Designing an antibody Fv against the nucleoside diphosphate kinase regulator from Rhodospirillales

Target sequence: MNTTPSQGQLPAITLTDTVQERLSELAAAAGDRLPELAEFLERELDRACVVPDDALPPSTVTIGSRVTFVDCDTRQRHTVTLVWPVEEDAMRYRLSIMTPVGAALVGLHTGQSIGWKTRMGAWRRLKVESVR

Starting heavy chain (HC) and light chain (LC), each numbered sequentially: VH: EVKLHQSGAELVNPGASVKISCKAPGYPLDFFLAEWVKQRPGHGLEWIGEIHVAYGSTNYNEKFKDKATFTADTSSNTAYMQLSSLTSDDSAVYYCAKFFFYYWGQGTTVTVSS VL: DIELTQSPSSMYASLGERVTITCKASQDVKNIVNWFQQKPGKSPKTLIYHAKYLLDGVPSRFSGSGSGQDYSLIISSLEFEDMGIYYCLQQKSLPQTFGGGTKLELK

Co-folded model of the target and the binder:
Amino acid sequence: MNTTPSQGQLPAITLTDTVQERLSELAAAAGDRLPELAEFLERELDRACVVPDDALPPSTVTIGSRVTFVDCDTRQRHTVTLVWPVEEDAMRYRLSIMTPVGAALVGLHTGQSIGWKTRMGAWRRLKVESVR
Amino acid sequence: EVKLHQSGAELVNPGASVKISCKAPGYPLDFFLAEWVKQRPGHGLEWIGEIHVAYGSTNYNEKFKDKATFTADTSSNTAYMQLSSLTSDDSAVYYCAKFFFYYWGQGTTVTVSS
Amino acid sequence: DIELTQSPSSMYASLGERVTITCKASQDVKNIVNWFQQKPGKSPKTLIYHAKYLLDGVPSRFSGSGSGQDYSLIISSLEFEDMGIYYCLQQKSLPQTFGGGTKLELK
């Protein structure tokens, strides 16, 4: 598998206790069926700074966040609400955390960039512009 | 409400094939691991298998590997299941769902005439 | 293949009654168990995922519990609209497998 992010350049991420626990369960369920996503999530979970639910720093992407980000290669701007898989709704721009972009966004704060894999399999970079 | 849209009912002859589609409404950032399920009256629900629409990878229930073939169209976010060599045992409602089975299609009834 | 045995296969219950439906797996499924309701002529509707998490829009009278091989769906106070067939599904191991279903009918 070709990864875009180089060693030592992964942004620091912060997750709440609830997100860390539930995302760990989802990654385990995805394991053999979505191995690339599960592997990415396991790496993110292993490296994340975990804080209590009420201690998440401002402008950090978590479940419920309305996130504006830019695909750094195409310059396209997207605004989505990050949600659990059960809450996804493409027509209302509610993006599941169990997608390549959703998994890449969680735990980032405004200004951070990370690599993500598009639906067509290409690696791209995204940058978080705002989190509300 | 139905978040997945399946193709319409099919009435087919024994020995024929049928191809069922399942389209997820597409936001370009989403992706679709499609699950296929068979339901016959009195037989409950059976998992047929799954296909990752973007990557084309598949997992088949061994029971159905000679009956069902999965394909996908990534650009339209559509999964397909072809059922071959149809018999009366294949008369059923076929559902698609997304991974984790949070959303189900409306079902496609296949009736194999006698 | 992991077998899921649901009990009972059918039952009658009165409005307001507490209803418990069980799903026993032949192996530990690590809480990767979903519960569905299916009404006549309709697609299945997911109620609970990963043994205990209730989907949005599902009434709070529904709950799930269990671990290991033993899981339960509980309706705390049965309502008229709860009639239907209930299924469990495990996603721990391939092939994914459903329980045989529990038909719930009002007395």
């Amino acid at each position: 598998m070709n990864t875009t992010p180089s060693q030592g350049q992964l942004p620091a991420i912060t997750l709440t206790d609830t997100v860390q626990e539930r995302l760990s369960e989802l990654a385990a369920a995805a394991g053999d069926r979505l191995p690339e996503l599960a592997e990415f999530l396991e790496r993110e979970l292993d490296r994340a700074c975990v804080v209590p639910d009420d201690a998440l720093p401002p402008s950090t992407v978590t479940i419920g966040s309305r996130v504006t980000f830019v695909d750094c290669d195409t310059r396209q701007r997207h605004t989505v609400t990050l949600v659990w898989p059960v809450e996804e709704d493409a027509m209302r721009y509610r993006l599941s955390i169990m997608t390549p972009v959703g998994a890449a966004l969680v735990g980032l704060h405004t200004g951070q960039s990370i690599g993500w894999k598009t639906r067509m399999g290409a690696w791209r970079r995204l940058k978080v512009e705002s989190v509300r | 409400e139905v978040k997945l849209h399946q193709s319409g009912a099919e009435l087919v002859n024994p020995g024929a094939s049928v191809k069922i589609s399942c389209k997820a409404p597409g936001y370009p950032l989403d992706f679709f691991l499609a699950e296929w399920v068979k339901q016959r009256p009195g037989h409950g629900l059976e998992w047929i298998g799954e296909i990752h629409v973007a990557y084309g990878s598949t997992n088949y229930n061994e029971k159905f590997k000679d009956k069902a073939t999965f394909t996908a169209d990534t650009s339209s976010n559509t999964a397909y299941m072809q059922l071959s060599s149809l018999t009366s045992d294949d008369s059923a409602v076929y559902y698609c769902a997304k991974f984790f089975f949070y959303y189900w299609g409306q079902g496609t009834t296949v009736t194999v005439s006698s | 293949d992991i077998e899921l045995t649901q009990s009972p296969s059918s039952m009658y219950a009165s409005l307001g009654e507490r209803v418990t439906i069980t799903c026993k797996a032949s192996q530990d499924v690590k809480n990767i168990v979903n519960w569905f309701q299916q009404k006549p002529g309709k697609s299945p509707k997911t109620l609970i995922y990963h043994a205990k998490y209730l989907l949005d829009g599902v009434p709070s009278r529904f709950s799930g519990s269990g671990s290991g091989q033993d899981y339960s769906l509980i309706i705390s106070s049965l309502e008229f609209e709860d009639m239907g067939i209930y299924y469990c599904l495990q996603q721990k191991s391939l092939p994914q497998t459903f329980g045989g279903g529990t038909k719930l009918e009002l007395k």

All structures and binding outcomes here were predicted by computation, and none was measured.

1. The binder with LC Leu55Phe was predicted to match the starting design. Leucine in CDR-L2 rested against target Val86, and phenylalanine did the same. Either hydrophobic side chain apparently covered the valine well enough, so the starting sequence remained the working design.

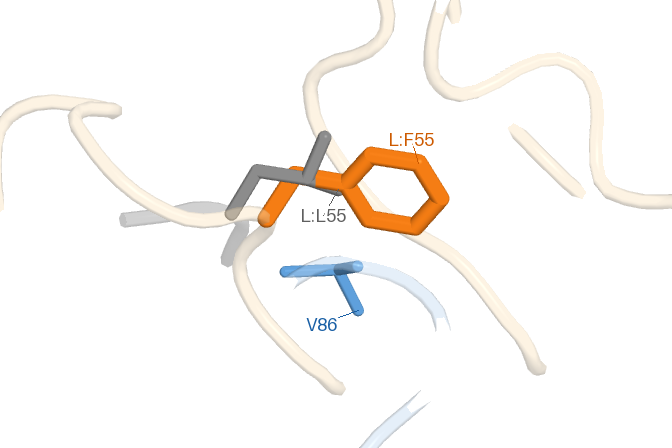
LC Leu55Phe beside target Val86, with the old side chain in gray, the new one in orange and target residues in blue. The close-ups each come from a single predicted structure, whose polar contacts are dashed; the text follows the consensus of the predictions, so the two can differ.

2. Compared with the working design, the binder carrying HC Phe100Ile showed essentially no change in predicted affinity. The CDR-H3 ring had lain against target Leu26, Ala29, Pro85 and Met98, whereas the shorter isoleucine settled on Val86. Hydrophobic contacts shifted elsewhere too: HC Phe99 reached target Ala29, while HC Leu29 left target Trp116. Gains and losses may have balanced, and Phe100 stayed.

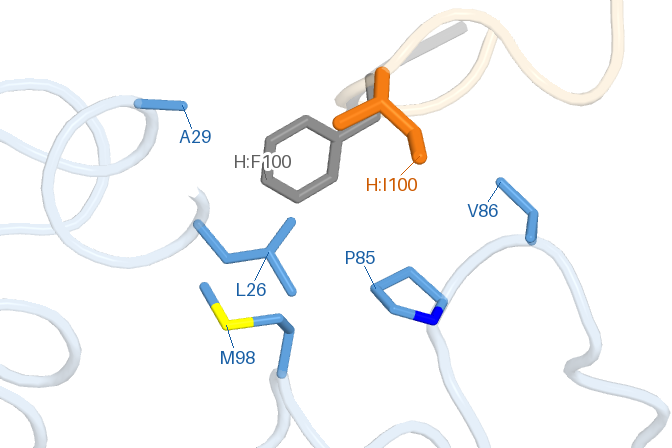
HC Phe100Ile with target Leu26, Ala29, Pro85, Val86 and Met98.

3. If tested, LC Tyr49Arg should come out far behind the working design. This framework tyrosine had hydrogen-bonded to target Arg22 and leaned on Val86. With arginine, the complex could not be modelled reliably, so the new contacts were unknown. Giving up the ring and placing a positive charge near Arg22 were both plausible costs. The swap was dropped.

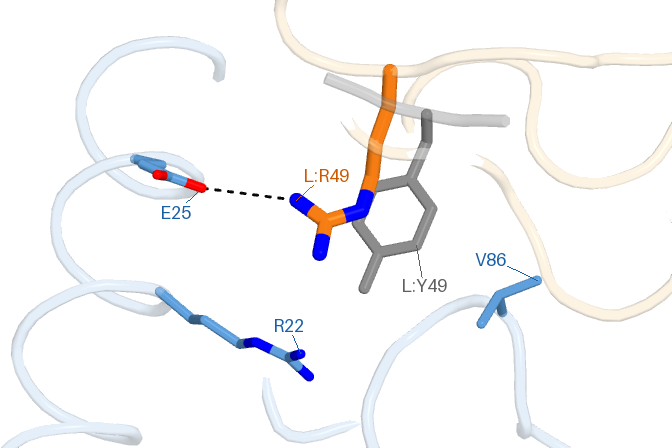
LC Tyr49Arg with target Arg22, Glu25 and Val86.

4. Grafting HC Tyr55Ser onto the working design left its predicted grip about the same. The CDR-H2 tyrosine had only grazed target Glu36, Pro100, Lys117, Thr118, Arg119 and Gly121, and serine found no lasting partner. Elsewhere, target Arg33 lost its salt bridge with HC Glu35 and its packing with LC Gln96. The large ring seemed to contribute little, but the swap offered no advantage and was not kept.

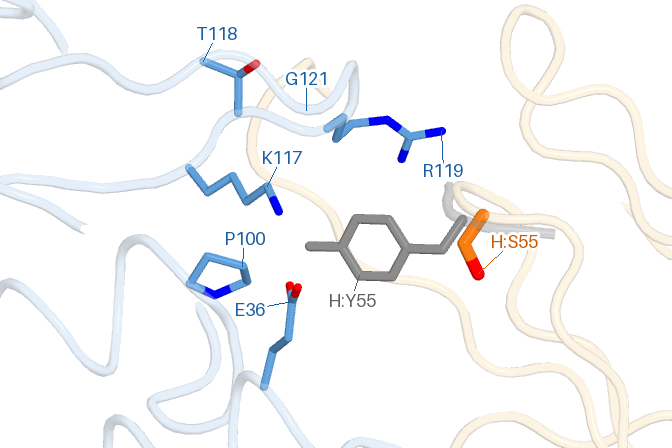
HC Tyr55Ser with target Glu36, Pro100, Lys117, Thr118, Arg119 and Gly121.

5. The HC Phe31His + LC Leu94Asp swaps sharply reduced predicted affinity. Phe31 in CDR-H1 had covered target Leu34, Leu37, Met98, Thr99 and Pro100, and Leu94 in CDR-L3 had lain along target Arg33. No dependable binding arrangement emerged for the variant. Histidine or aspartate may have been costly to bury in these surroundings, but the effects could not be separated. Both were discarded.

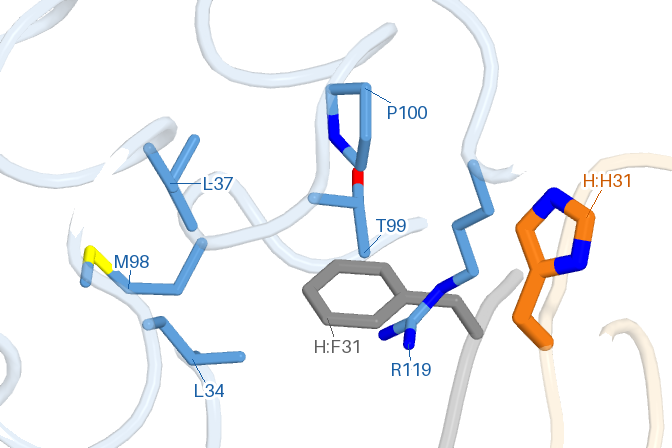
HC Phe31His with target Leu34, Leu37, Met98, Thr99, Pro100 and Arg119.

6. With LC Tyr53Glu introduced, the predicted verdict for binding was impairment. The CDR-L2 tyrosine had packed against target Arg22 and hydrogen-bonded to Glu25. The variant's placement was too uncertain to assign contacts. Glutamate might in principle pair with Arg22, but it removed the ring and probably set one carboxylate against another at Glu25. Tyr53 was retained.

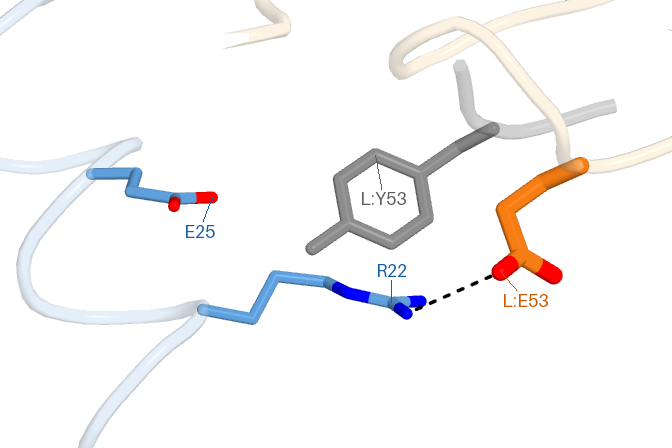
LC Tyr53Glu with target Arg22 and Glu25.

7. The binder with HC Leu29Phe + Asp30Thr + Tyr55Ala was predicted to outbind the working design. In CDR-H1, Phe29 kept leucine's contacts with target Phe69, His78 and Val101, though not Trp116. Asp30 had sat near the like-charged target Glu88, whereas neutral threonine lightly brushed Ala90 and Arg119. Ala55 gave up the tyrosine's glancing contacts.

Relief of charge repulsion was a reasonable explanation, although no single swap could be credited. The gain came even though HC Glu35 and Glu50 lost their salt bridges to target Arg33. This variant became the working design.

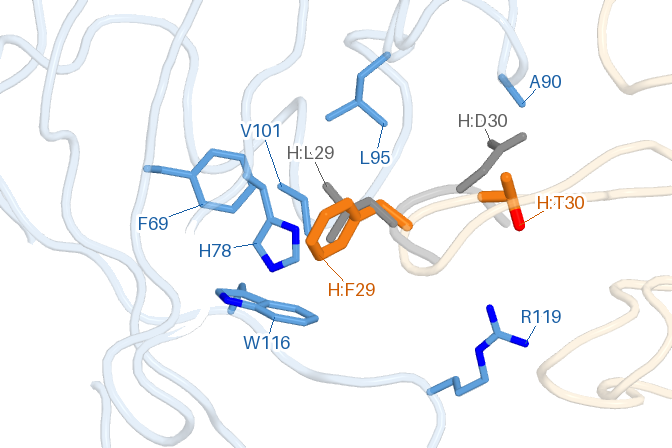
HC Leu29Phe + Asp30Thr with target Phe69, His78, Ala90, Leu95, Val101, Trp116 and Arg119.

8. Compared with the working design, the binder carrying HC His52Asn + HC Phe100Tyr + LC Tyr49Leu showed a loss of predicted affinity. HC position 52 only skimmed target Leu34 with either residue. Tyr100 preserved the phenylalanine's packing, reached target Ala29 and added a hydrogen bond to the backbone of Leu26. LC Leu49, however, held neither target Arg22 nor Val86.

Since arginine had also fared poorly there, losing LC Tyr49 was the likeliest cause, though it was not isolated here. None of the swaps was kept.

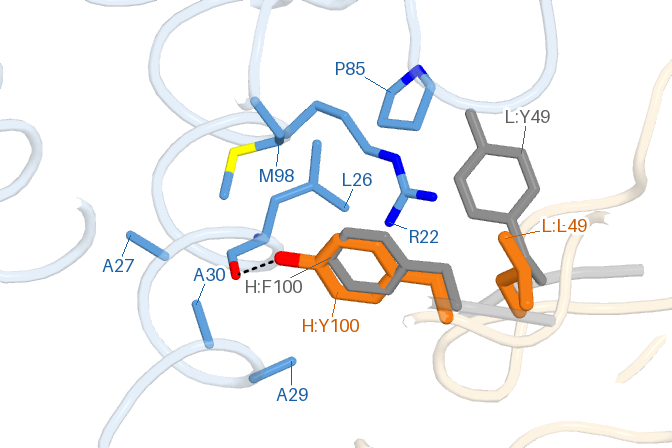
HC Phe100Tyr + LC Tyr49Leu with target Arg22, Leu26, Ala27, Ala29, Ala30, Pro85 and Met98.

9. If tested, HC Phe29Leu + LC Lys52His + LC Gln96Glu should come out level with the working design. Leu29 touched target Leu95 instead of Phe69, His78 and Val101, and His52 gave up the lysine's salt bridge to target Glu21. In CDR-L3, Glu96 turned a hydrogen bond with target Arg33 into a salt bridge, and HC Glu35 and Glu50 paired with that arginine again.

Better charge pairing may have offset these losses and the departure of HC Tyr102 from target Pro85 and Val86. The working design stood.

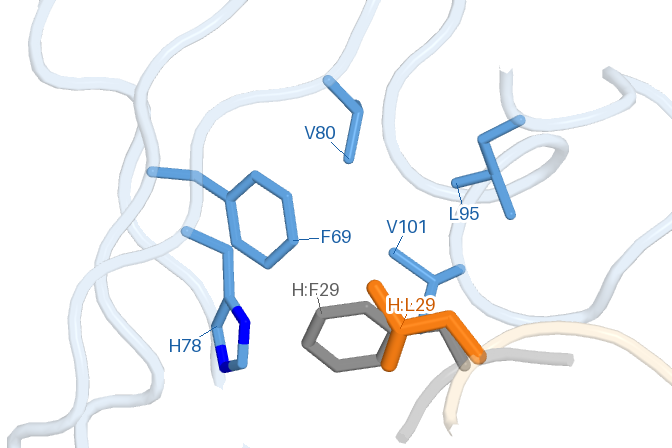
HC Phe29Leu with target Phe69, His78, Val80, Leu95 and Val101.

10. Grafting LC Gln91Tyr onto the working design improved its predicted grip. Both residues hydrogen-bonded to target Arg33 through their own backbone in CDR-L3, so that bond did not explain the gain. Elsewhere, HC Phe29 reached target Leu95, HC Glu50 bridged to Arg33 and LC Lys52 bridged to Glu25. HC Tyr103 lost its bond to the backbone of target Glu88, and LC His50 left Leu26.

The bulkier ring may have helped indirectly, by settling the surrounding loops. It was carried forward.

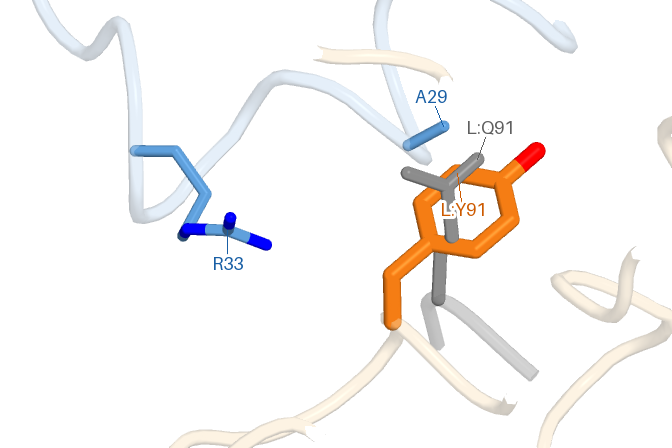
LC Gln91Tyr with target Ala29 and Arg33.

11. The HC Pro28Ile + Phe99Thr swaps were neutral for predicted affinity. In CDR-H1, isoleucine, like proline, only grazed target Arg119. In CDR-H3, Thr99 traded the ring's packing against target Ala30, Arg33 and Leu34 for a hydrogen bond to Arg33. Neighbouring HC Phe100 moved from target Leu26 to Ala29 and Ala30, and LC Tyr91 lost its bond to Arg33.

A level result could have meant either harmless swaps or opposing effects. Neither was adopted from this variant.

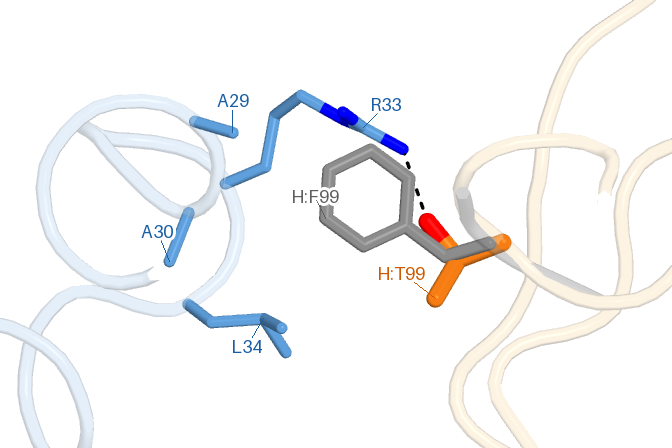
HC Phe99Thr with target Ala29, Ala30, Arg33 and Leu34.

12. With HC Phe99Leu + LC Leu94Ile introduced, the predicted verdict for binding was no change. Leu99 made only faint contact with target Arg33 and Leu34, while Ile94 lay along Arg33 as leucine had. HC Phe100 again picked up target Ala29 and Ala30, which suggested that it could partly cover for a smaller neighbour. The working design was left as it was.

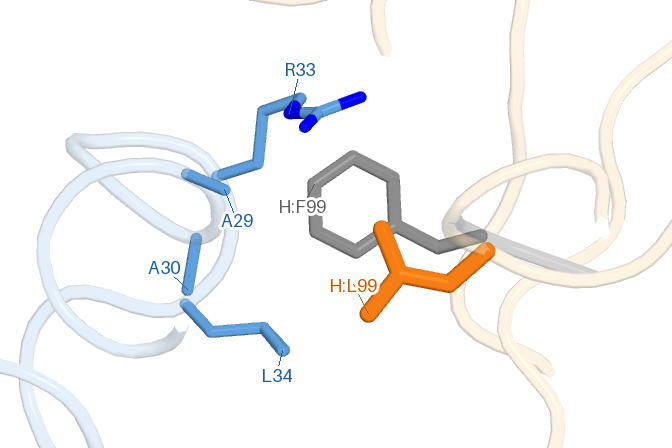
HC Phe99Leu with target Ala29, Ala30, Arg33 and Leu34.

13. The binder with HC Pro28Ile alone was predicted to outbind the working design. Isoleucine added a light touch on target His78 to the existing one on Arg119, too little to explain the gain. Replacing proline frees the backbone and restores an amide hydrogen, which may have let CDR-H1 sit more comfortably.

The result also implied that Phe99Thr had cancelled this benefit in variant 11. Ile28 joined the working design.

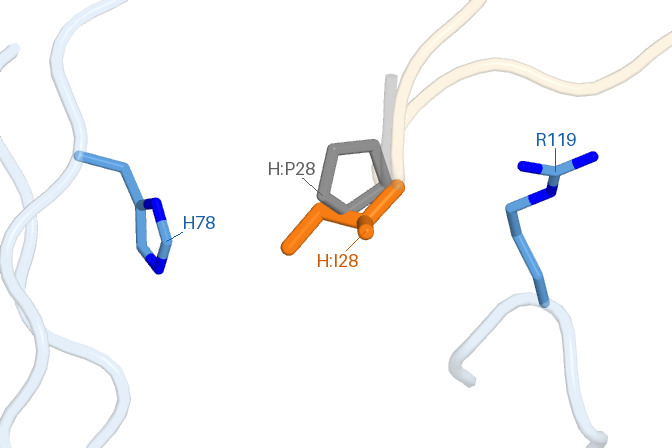
HC Pro28Ile with target His78 and Arg119.

14. Compared with the working design, the binder carrying LC Ile32Leu + Tyr91Ser showed a loss of predicted affinity. Leu32 in CDR-L1 kept the contact with target Ala29. Ser91 lost the backbone hydrogen bond and scarcely reached target Arg33. LC Gln96 also let go of Arg33, and LC His50 of target Glu25.

Together with variant 10, this suggested that bulk at LC position 91 supported the site around Arg33, though Leu32 may have shared the blame. Both swaps were dropped.

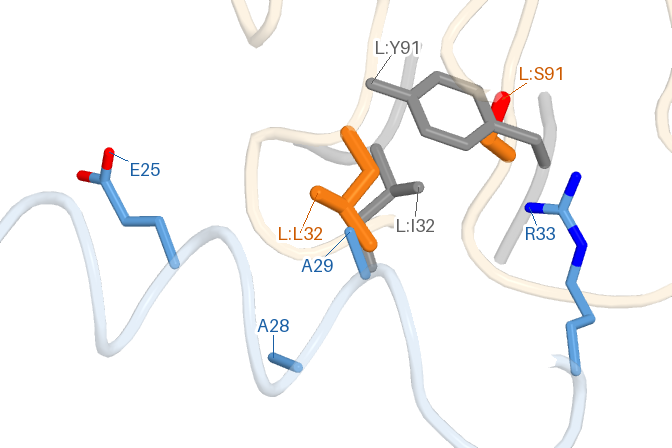
LC Ile32Leu + Tyr91Ser with target Glu25, Ala28, Ala29 and Arg33.

15. If tested, LC Leu94Ala should come out level with the working design. Alanine hardly reached target Arg33, which also lost its bonds to HC Glu50 and LC Gln96, while HC Phe99 gained target Ala29. The leucine thus seemed dispensable, and the loss of its bulk was unlikely to explain variant 5. With nothing gained, Leu94 stayed.

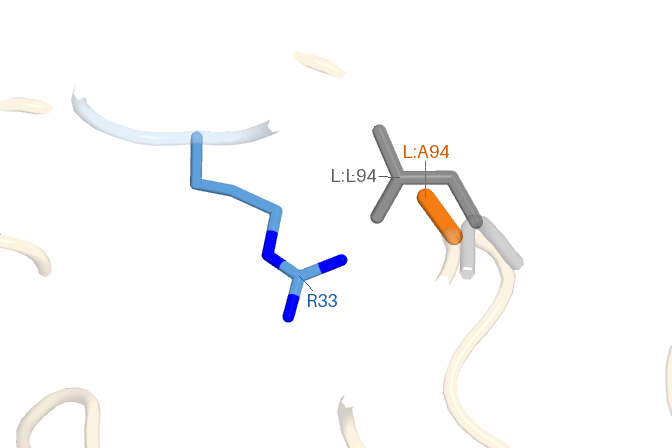
LC Leu94Ala with target Arg33.

16. Grafting HC Phe31Ser + LC Gln96Glu onto the working design improved its predicted grip. Serine surrendered the ring's packing against target Leu34, Thr99 and Pro100, keeping only a faint touch on Thr99. Glu96 still lay against target Arg33 and replaced the glutamine's hydrogen bond with a salt bridge. HC Thr74 also gained contact with target Arg119.

The charge pair was an attractive explanation, but Glu96 had also appeared in the level variant 9, and neither swap was tried alone. Phe31 was evidently not essential here, so variant 5 more likely suffered from the histidine or aspartate it introduced. Both new swaps were kept.

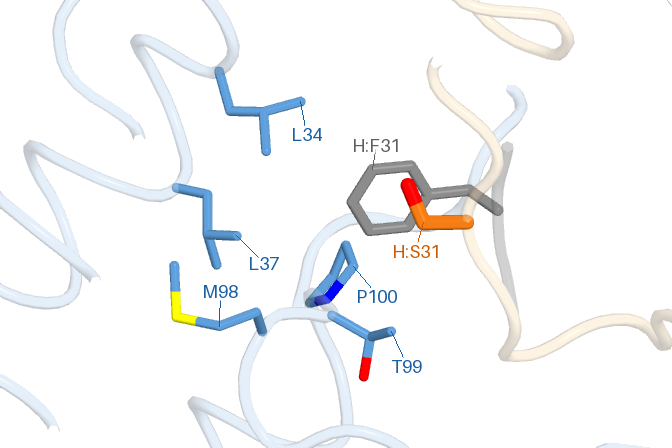
HC Phe31Ser with target Leu34, Leu37, Met98, Thr99 and Pro100.

Variant 16 was the best design overall, predicted to bind far better than the start and with a confidently modelled interface. It carried HC Pro28Ile + Leu29Phe + Asp30Thr + Phe31Ser + Tyr55Ala and LC Gln91Tyr + Gln96Glu.

Final sequences: VH: EVKLHQSGAELVNPGASVKISCKAPGYIFTSFLAEWVKQRPGHGLEWIGEIHVAAGSTNYNEKFKDKATFTADTSSNTAYMQLSSLTSDDSAVYYCAKFFFYYWGQGTTVTVSS VL: DIELTQSPSSMYASLGERVTITCKASQDVKNIVNWFQQKPGKSPKTLIYHAKYLLDGVPSRFSGSGSGQDYSLIISSLEFEDMGIYYCLQYKSLPETFGGGTKLELK

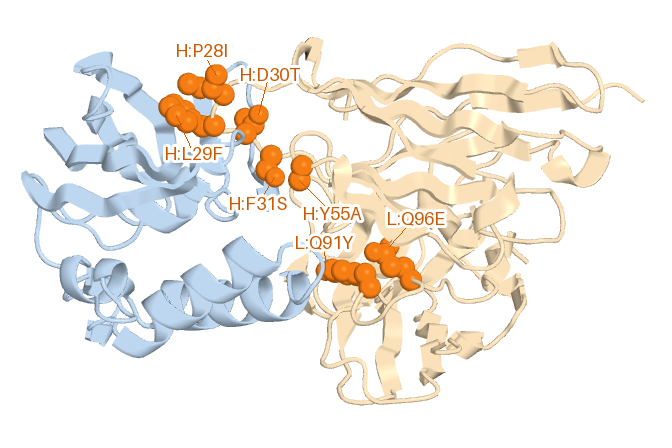
The whole final complex, with the target in pale blue, the binder in pale orange and side chains that differ from the start as orange spheres.

The predictions favored a binder that surrounded target Arg33 with acidic partners, here HC Glu35, HC Glu50 and LC Glu96, with tyrosine at LC position 91 bonding through its backbone. They also favored hydrophobic cover nearby: HC Phe99 over target Ala29, Ala30 and Leu34, and HC Phe100 over Leu26, Pro85 and Met98, although aliphatic replacements were tolerated at both. HC Phe29 filled a separate patch formed by target Phe69, His78, Leu95, Val101 and Trp116. Its loop did best with isoleucine at HC position 28, neutral threonine at 30 and small serine at 31, though only the isoleucine was tried alone.

The tyrosines at LC 49 and 53, facing target Val86 and Glu25, appeared worth preserving, as every variant that replaced either fell behind. There was more freedom at HC 55, which accepted small residues, and at LC 55 and 94, which accepted other nonpolar ones. The predictions argued against arginine at LC 49 near target Arg22 and glutamate at LC 53 near Glu25. Less firmly, they disfavored an acid near target Glu88, serine at LC 91, threonine at HC 99, and HC His31 combined with LC Asp94.